User: The target is a bacterial toxin: MKTIVWDNEKNLKLKAERGVSFEDVLFHIMRGDILDLLGHPGKKHKHQQLMVVRINDYAYLVPFVETENEILLKTIIPSRKATKNYLSEDE

The starting antibody Fv, numbered sequentially along each chain, is: VH: QVQLQQSGPRLVRPSQTLSLTCAISGDSVTGDVLFWNWIRQSPSRGLEWLGYTRYTSEWQNDYAVSVKSRITVNPDTSRNQFTLQLNSVTPEDTALYYCARRRIGMSYYYWGQGTLVTVSS VL: QSALTQPASVSGSPGQSITISCTGTSSVIVFMNLLSWYQQHPDKAPKVLLYYVNKRPSGVSSRFSGSKSGNTASLTISGLQAEDQADYHCSSYAVSSGFVFGGGTKLTVL

Backbone model:
Amino acid sequence: MKTIVWDNEKNLKLKAERGVSFEDVLFHIMRGDILDLLGHPGKKHKHQQLMVVRINDYAYLVPFVETENEILLKTIIPSRKATKNYLSEDE
Amino acid sequence: QVQLQQSGPRLVRPSQTLSLTCAISGDSVTGDVLFWNWIRQSPSRGLEWLGYTRYTSEWQNDYAVSVKSRITVNPDTSRNQFTLQLNSVTPEDTALYYCARRRIGMSYYYWGQGTLVTVSS
Amino acid sequence: QSALTQPASVSGSPGQSITISCTGTSSVIVFMNLLSWYQQHPDKAPKVLLYYVNKRPSGVSSRFSGSKSGNTASLTISGLQAEDQADYHCSSYAVSSGFVFGGGTKLTVL
């Protein structure tokens, strides 16, 4: 299995500013809370992919890149649209 | 009820471009929860995902590594359809080609009827 | 070699339960929760049985159930019937390859 890694300084900022961390993402990946994989929406980030991850009844977009030996998580973006689309009761 | 109706030539010469069309009824090609895919099936390789097009605020594409240099999937909003173009085909591209819809929240394929394409001199 | 490995064939008798496995490589294991199962009768397009490992779309019999343990997902068909004779495919995502399918399993009902 490829190693999941991240920038520690970015992680500290995410904890402080958004109340979520890459450790939260890793924990929910291992629990099977990945809801989808999407291509990155912006043209300047075409080589990045997005995981949709459920954390505490909310959906987060987690951009990542793959290297030969690693999956590098880039950031954690709360998404109202993804929460509606993936966690709606009608779904 | 969603229906996917495929059309296109069934015989293509080596080195030419394979082109197939999938007409959509019951959904919109611009539906922002929808992914419009092409998948093929051959005896030697089984089922292979080829790629998709998808609309959010702009058109997005993702393609399988194996065909990325040769494939284009294009929407046609005026006709509510999408197309596959696969360039520089060889006999190894002979397969049964399916278009398929995948939906956010119900992450599985809903398949068209399939089109057998033979690549031969 | 496929990123998802299935047995080539399985068989069972009417009324039995059978299980078809789908095992992912390291490139798939992170995304095993996205695994789906399809039934394909001869000369027909595949039709979904399960998605997100164990969720059934409307209209799919409760005789079809799914589970996952580590890098292996399983499709279980209970109360086997003659019309269950078909090919069965699993599908998921592999980081280096994109969306992928298993090689398929031919189920024979004896």

Expert: All structures and binding outcomes here are computed predictions, not measurements.

User: Round 1 makes L:V95L and L:S96I (L: and H: mark the antibody's light and heavy chains; toxin residues have no prefix). L:V95 touches E66 and I71, and the L:S96 backbone hydrogen-bonds to E66. Does predicted affinity improve?

Expert: No, it is about equal, so the starting design stays. L:L95 touches F64 and I71, while L:I96 keeps the backbone bond and reaches K2. Packing lost at M51 and L35 may offset this.

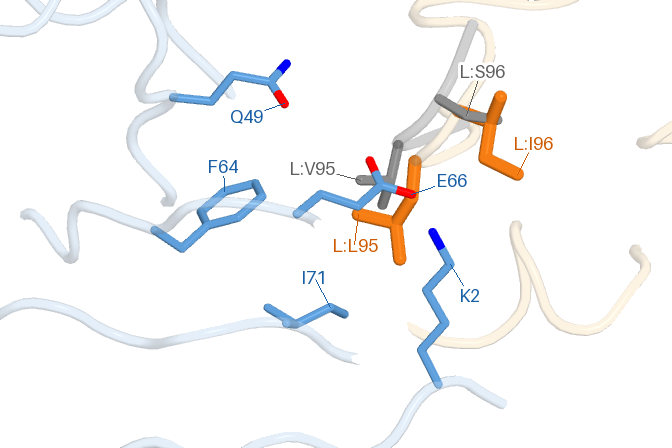
L:V95L and L:S96I near K2, F64, E66 and I71, with old side chains gray, new ones orange and toxin residues blue. Dashes in these pictures mark polar contacts in a single prediction; the text goes by what most predictions agree on, which may be fewer bonds.

User: Round 2 pairs H:I104V with L:N33F. H:I104 rests against N85 and Y86; L:N33 hydrogen-bonds to the G32 and I34 backbone. Is binding predicted to strengthen or weaken?

Expert: To weaken. No reliable pose emerges, so contacts cannot explain why, though phenylalanine cannot make asparagine's side-chain hydrogen bonds.

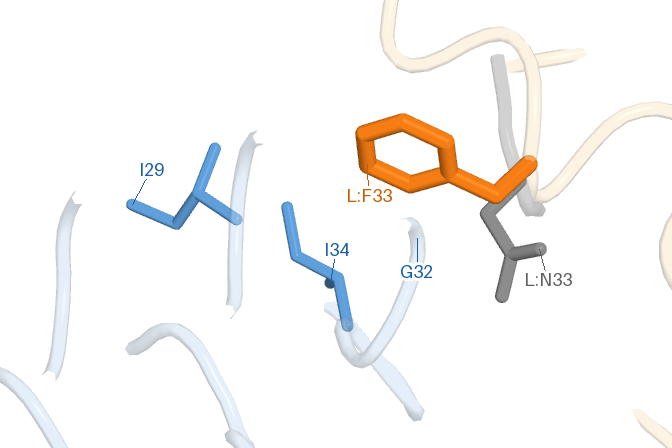
L:N33F near I29, G32 and I34.

User: Round 3 is L:F31Y, in CDR-L1, where phenylalanine lies against I34, L37 and M51. How does predicted affinity change?

Expert: It rises, making this the best design so far. The ring still meets I34 and L37, and a new hydrogen bond to E66 probably helps, although L:S96 loses its own.

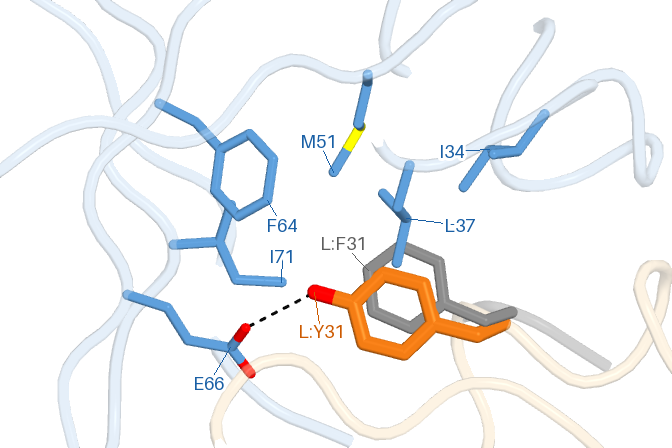
L:F31Y near I34, L37, M51 and E66.

User: Round 4 adds L:V30L and L:V95S. L:V30 now touches M1 and I71; L:V95 touches Q49, F64 and E66. Gain, loss or no change?

Expert: A large predicted gain, and both carry forward. L:L30 spans M1 and I29, while L:S95 takes over the E66 hydrogen bond from L:Y31. Longer hydrophobic reach and a polar partner for glutamate may both contribute.

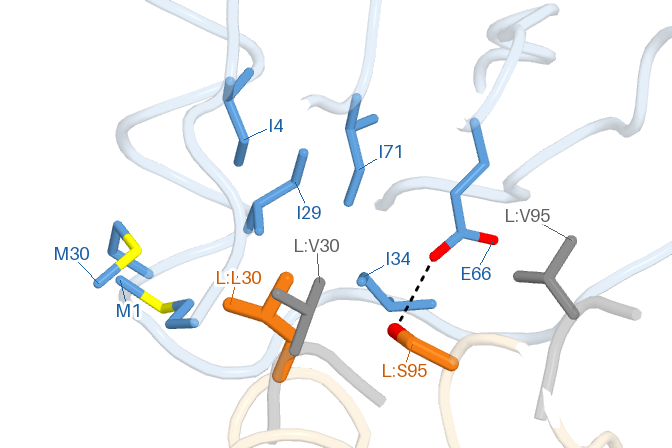
L:V30L and L:V95S near M1, I29, E66 and I71.

User: Round 5 tries L:L34V and L:S95P, replacing a leucine against L35 and the serine bonded to E66. Is association disrupted?

Expert: Yes, severely, in the prediction. L:V34 still meets L35, and L:P95 lies against F64 and E66. Proline lacks the hydroxyl and constrains the loop, which may matter, but either substitution could be responsible.

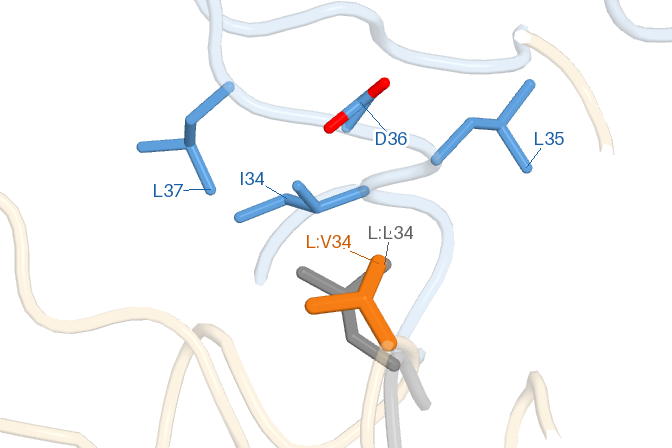
L:L34V near I34, L35, D36 and L37.

User: Round 6, L:Y31V, replaces the ring against I34 and L37. Would binding be unaffected?

Expert: No, predicted binding drops sharply. Valine reaches only L37, and L:L30 loses M1. This hydrophobic patch appears to need a larger side chain.

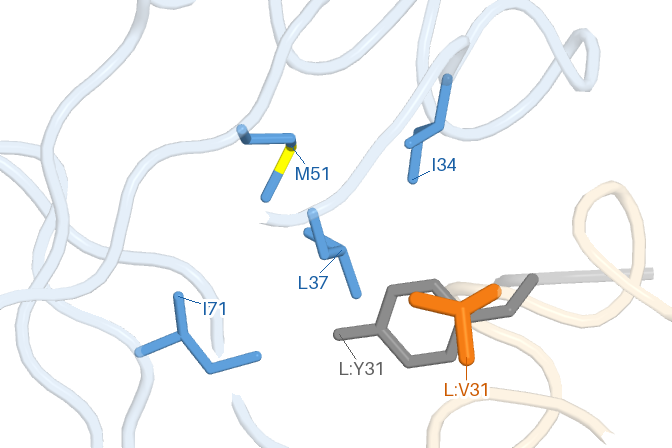
L:Y31V near I34, L37, M51 and I71.

User: Round 7 combines L:Y52V and L:S95Q. L:Y52 touches L35 and hydrogen-bonds to its backbone; L:S95 bonds to E66. Does affinity beat the best design so far?

Expert: No, predicted affinity is far poorer. L:V52 has no stable contact, and L:Q95 touches K2 and E66 without bonding. Losing both hydrogen bonds plausibly outweighs added packing elsewhere on L37 and L38.

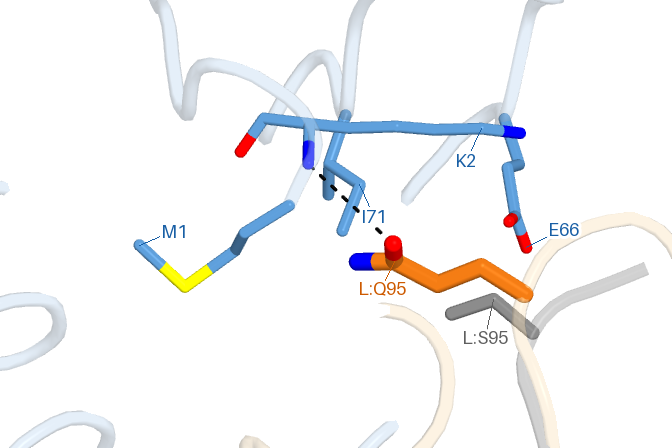
L:S95Q near M1, K2, E66 and I71.

User: Round 8 makes L:S95G alone, at the CDR-L3 serine bonded to E66. Stronger or weaker?

Expert: Binding is predicted to weaken. Glycine only grazes Q49 and E66, suggesting that the hydroxyl matters beyond serine's small size. A salt bridge from H:E58 to K43 also disappears.

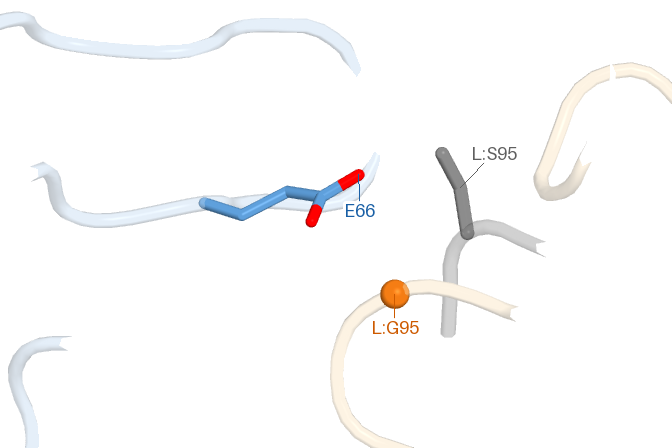
L:S95G near E66.

User: Round 9 is H:D32N, at a CDR-H1 aspartate salt-bridged to K81. What happens to predicted affinity?

Expert: It holds steady, so aspartate stays. Asparagine scarcely reaches K81, and the K43 bridge goes too. Neither charge pair seems essential, perhaps because water competes for them.

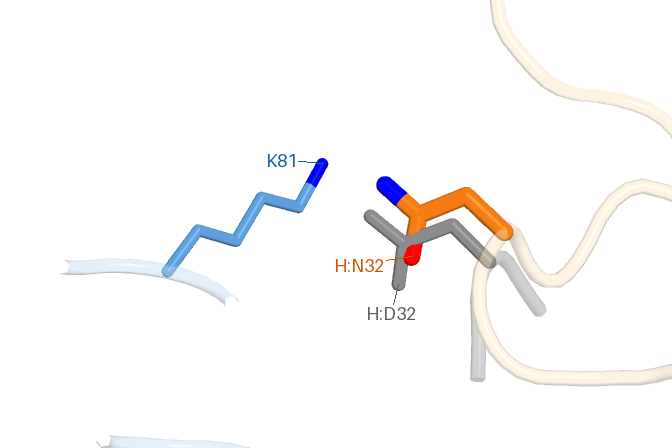
H:D32N near K81.

User: Round 10, L:S26V, changes a serine that brushes M1. Gain, loss or no change?

Expert: No predicted change, and it is not kept. Valine also just skims M1, so this position looks peripheral.

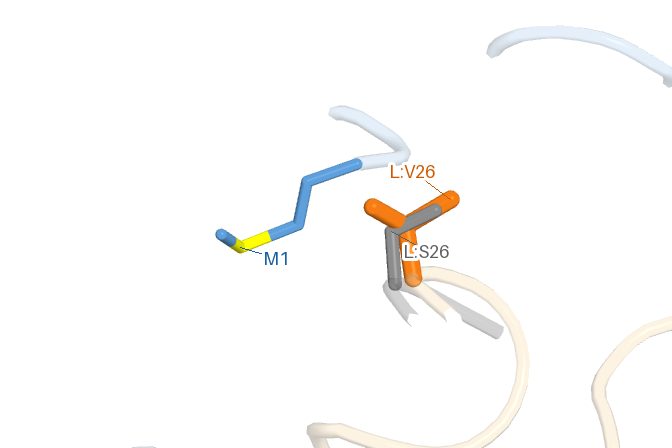
L:S26V near M1.

User: Round 11 pairs H:G105T with L:S96R. H:G105 grazes N85 and Y86; L:S96 now hydrogen-bonds to K2. Do they disrupt association?

Expert: No, modelled association is unaffected, and neither is retained. H:T105 makes no lasting contact, while L:R96 lies along E66, T67 and E68, possibly compensating for the lost bond.

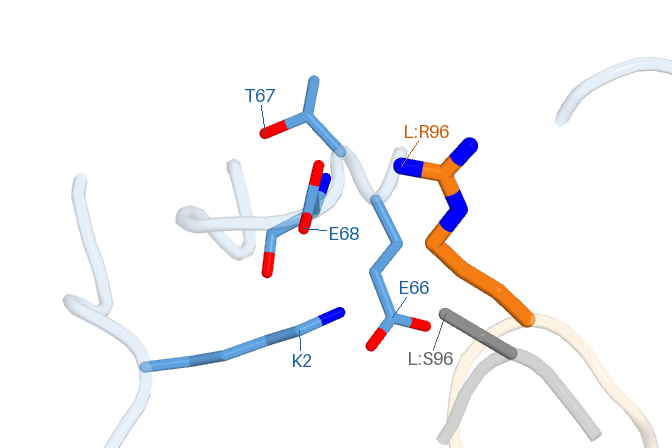
L:S96R near K2, E66, T67 and E68.

User: Round 12 makes H:Q60V and L:S95V. H:Q60 lightly touches H40 and P41; L:S95 bonds to E66. Would binding stay the same?

Expert: No, it is predicted to fall steeply. H:V60 rests on P41, and L:V95 meets K2 and E66 without the hydrogen bond. That fits a preference for serine, though H:Q60V may contribute.

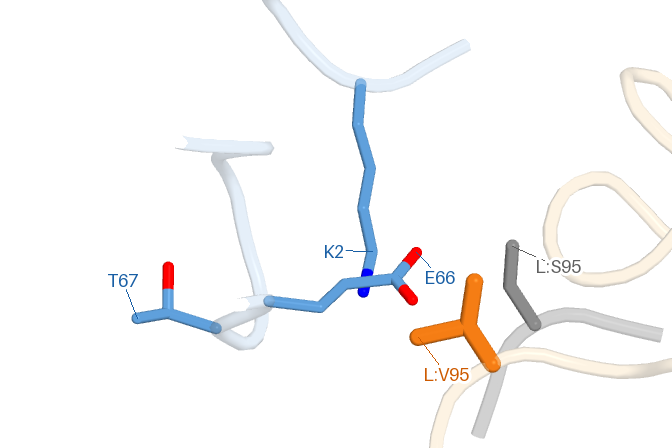
L:S95V near K2, E66 and T67.

User: Round 13 tries L:L30Y and L:Y52L. L:L30 touches M1 and I29; L:Y52 touches and hydrogen-bonds to L35. Is affinity better?

Expert: No, predicted affinity is about equal, so neither is kept. L:Y30 adds I4, M30, I71 and a bond to the K2 backbone. L:L52 still touches L35 but loses its bond. A gain and a loss may cancel.

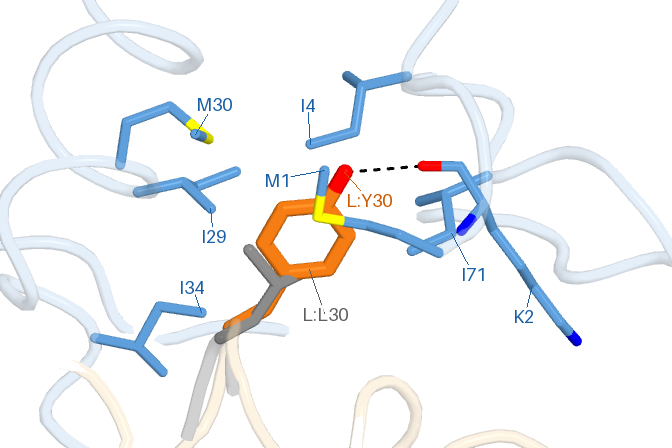
L:L30Y near M1, K2, I4, I29, M30 and I71.

User: Round 14 combines H:F35R and H:I104E. H:F35 sits against L38; H:I104, in CDR-H3, against N85 and Y86. Does binding strengthen or weaken?

Expert: It is predicted to strengthen, and both carry forward. H:R35 keeps L38, bonds to the L37 backbone and takes over the D36 salt bridge from H:R102. H:E104 keeps Y86 and hydrogen-bonds to N85, while H:Y52 and H:R54 gain bonds to the G39 backbone. Both substitutions add polar contacts while retaining packing, so either could explain the gain.

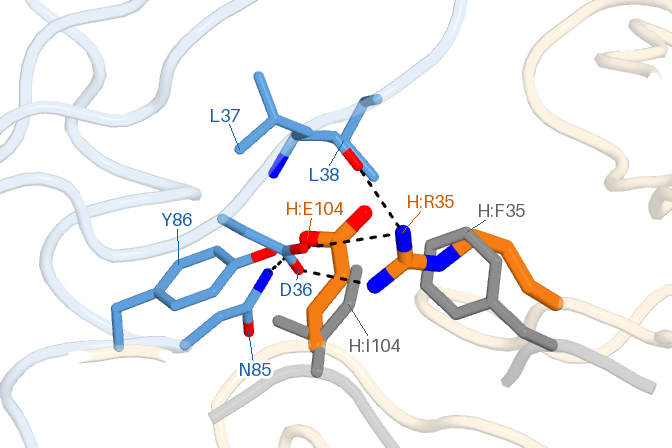
H:F35R and H:I104E near D36, L37, L38, N85 and Y86.

User: Round 15 is L:Y93L. This tyrosine touches L37 and hydrogen-bonds to Q49. How does predicted affinity respond?

Expert: It falls sharply. Leucine meets D36 and L37 but cannot bond to Q49. H:R35 also loses L38 and cedes the D36 bridge to H:R102, suggesting that tyrosine helps position both chains.

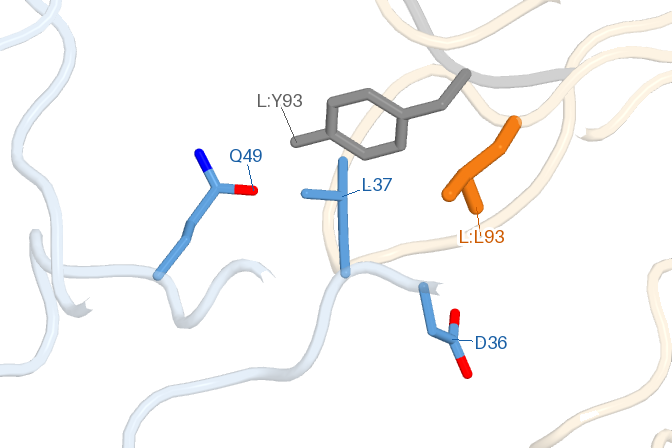
L:Y93L near D36, L37 and Q49.

User: Round 16 pairs L:L30R with L:S95G. L:L30 touches M1 and I29; L:S95 touches K2 and bonds to E66. Gain, loss or no change?

Expert: A large predicted loss. L:R30 trades M1 for I34, and L:G95 loses the bond. Glycine alone is unfavorable in round 8, and a charge among hydrophobic residues probably adds to the cost.

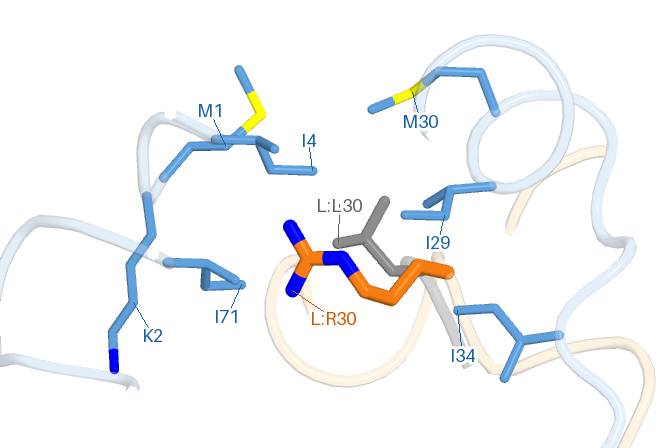
L:L30R near M1, I29 and I34.

User: Which design is best overall, and what does this toxin want from a binder?

Expert: The best carries L:V30L, L:F31Y, L:V95S, H:F35R and H:I104E. It has a confidently modelled interface and is predicted to bind far better than the start.

Its sequence is: VH: QVQLQQSGPRLVRPSQTLSLTCAISGDSVTGDVLRWNWIRQSPSRGLEWLGYTRYTSEWQNDYAVSVKSRITVNPDTSRNQFTLQLNSVTPEDTALYYCARRREGMSYYYWGQGTLVTVSS VL: QSALTQPASVSGSPGQSITISCTGTSSVILYMNLLSWYQQHPDKAPKVLLYYVNKRPSGVSSRFSGSKSGNTASLTISGLQAEDQADYHCSSYASSSGFVFGGGTKLTVL

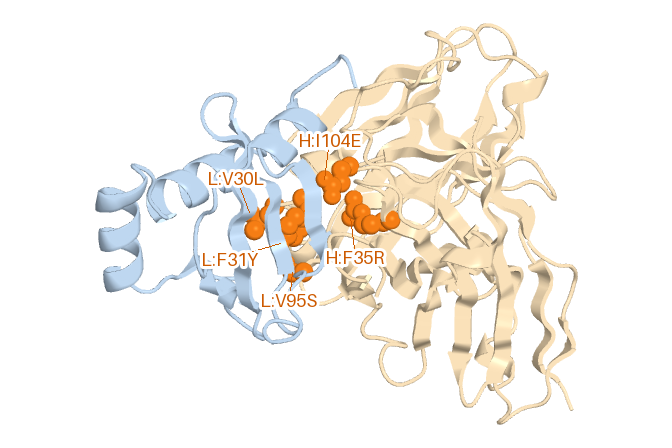
The final complex, with the toxin pale blue, the antibody pale orange and substituted side chains as orange spheres.

The predictions favor gripping the toxin from I34 to G39 through hydrophobic packing and backbone hydrogen bonds. On the light chain, they favor tyrosines at L:31 against I34 and L37, at L:93 reaching Q49, and probably at L:52 beside L35. They also favor a sizeable hydrophobic residue at L:30 and a small hydrogen-bond donor, serine, at L:95 facing E66. On the heavy chain, they favor H:R35 by D36 together with H:E104 by N85.

H:32, H:105, L:26 and L:96 appear more tolerant. The predictions argue against swapping L:Y31 or L:Y93 for smaller aliphatic residues, removing the L:S95 hydroxyl and, less certainly, placing a charge at L:30 or a bulky ring at L:33.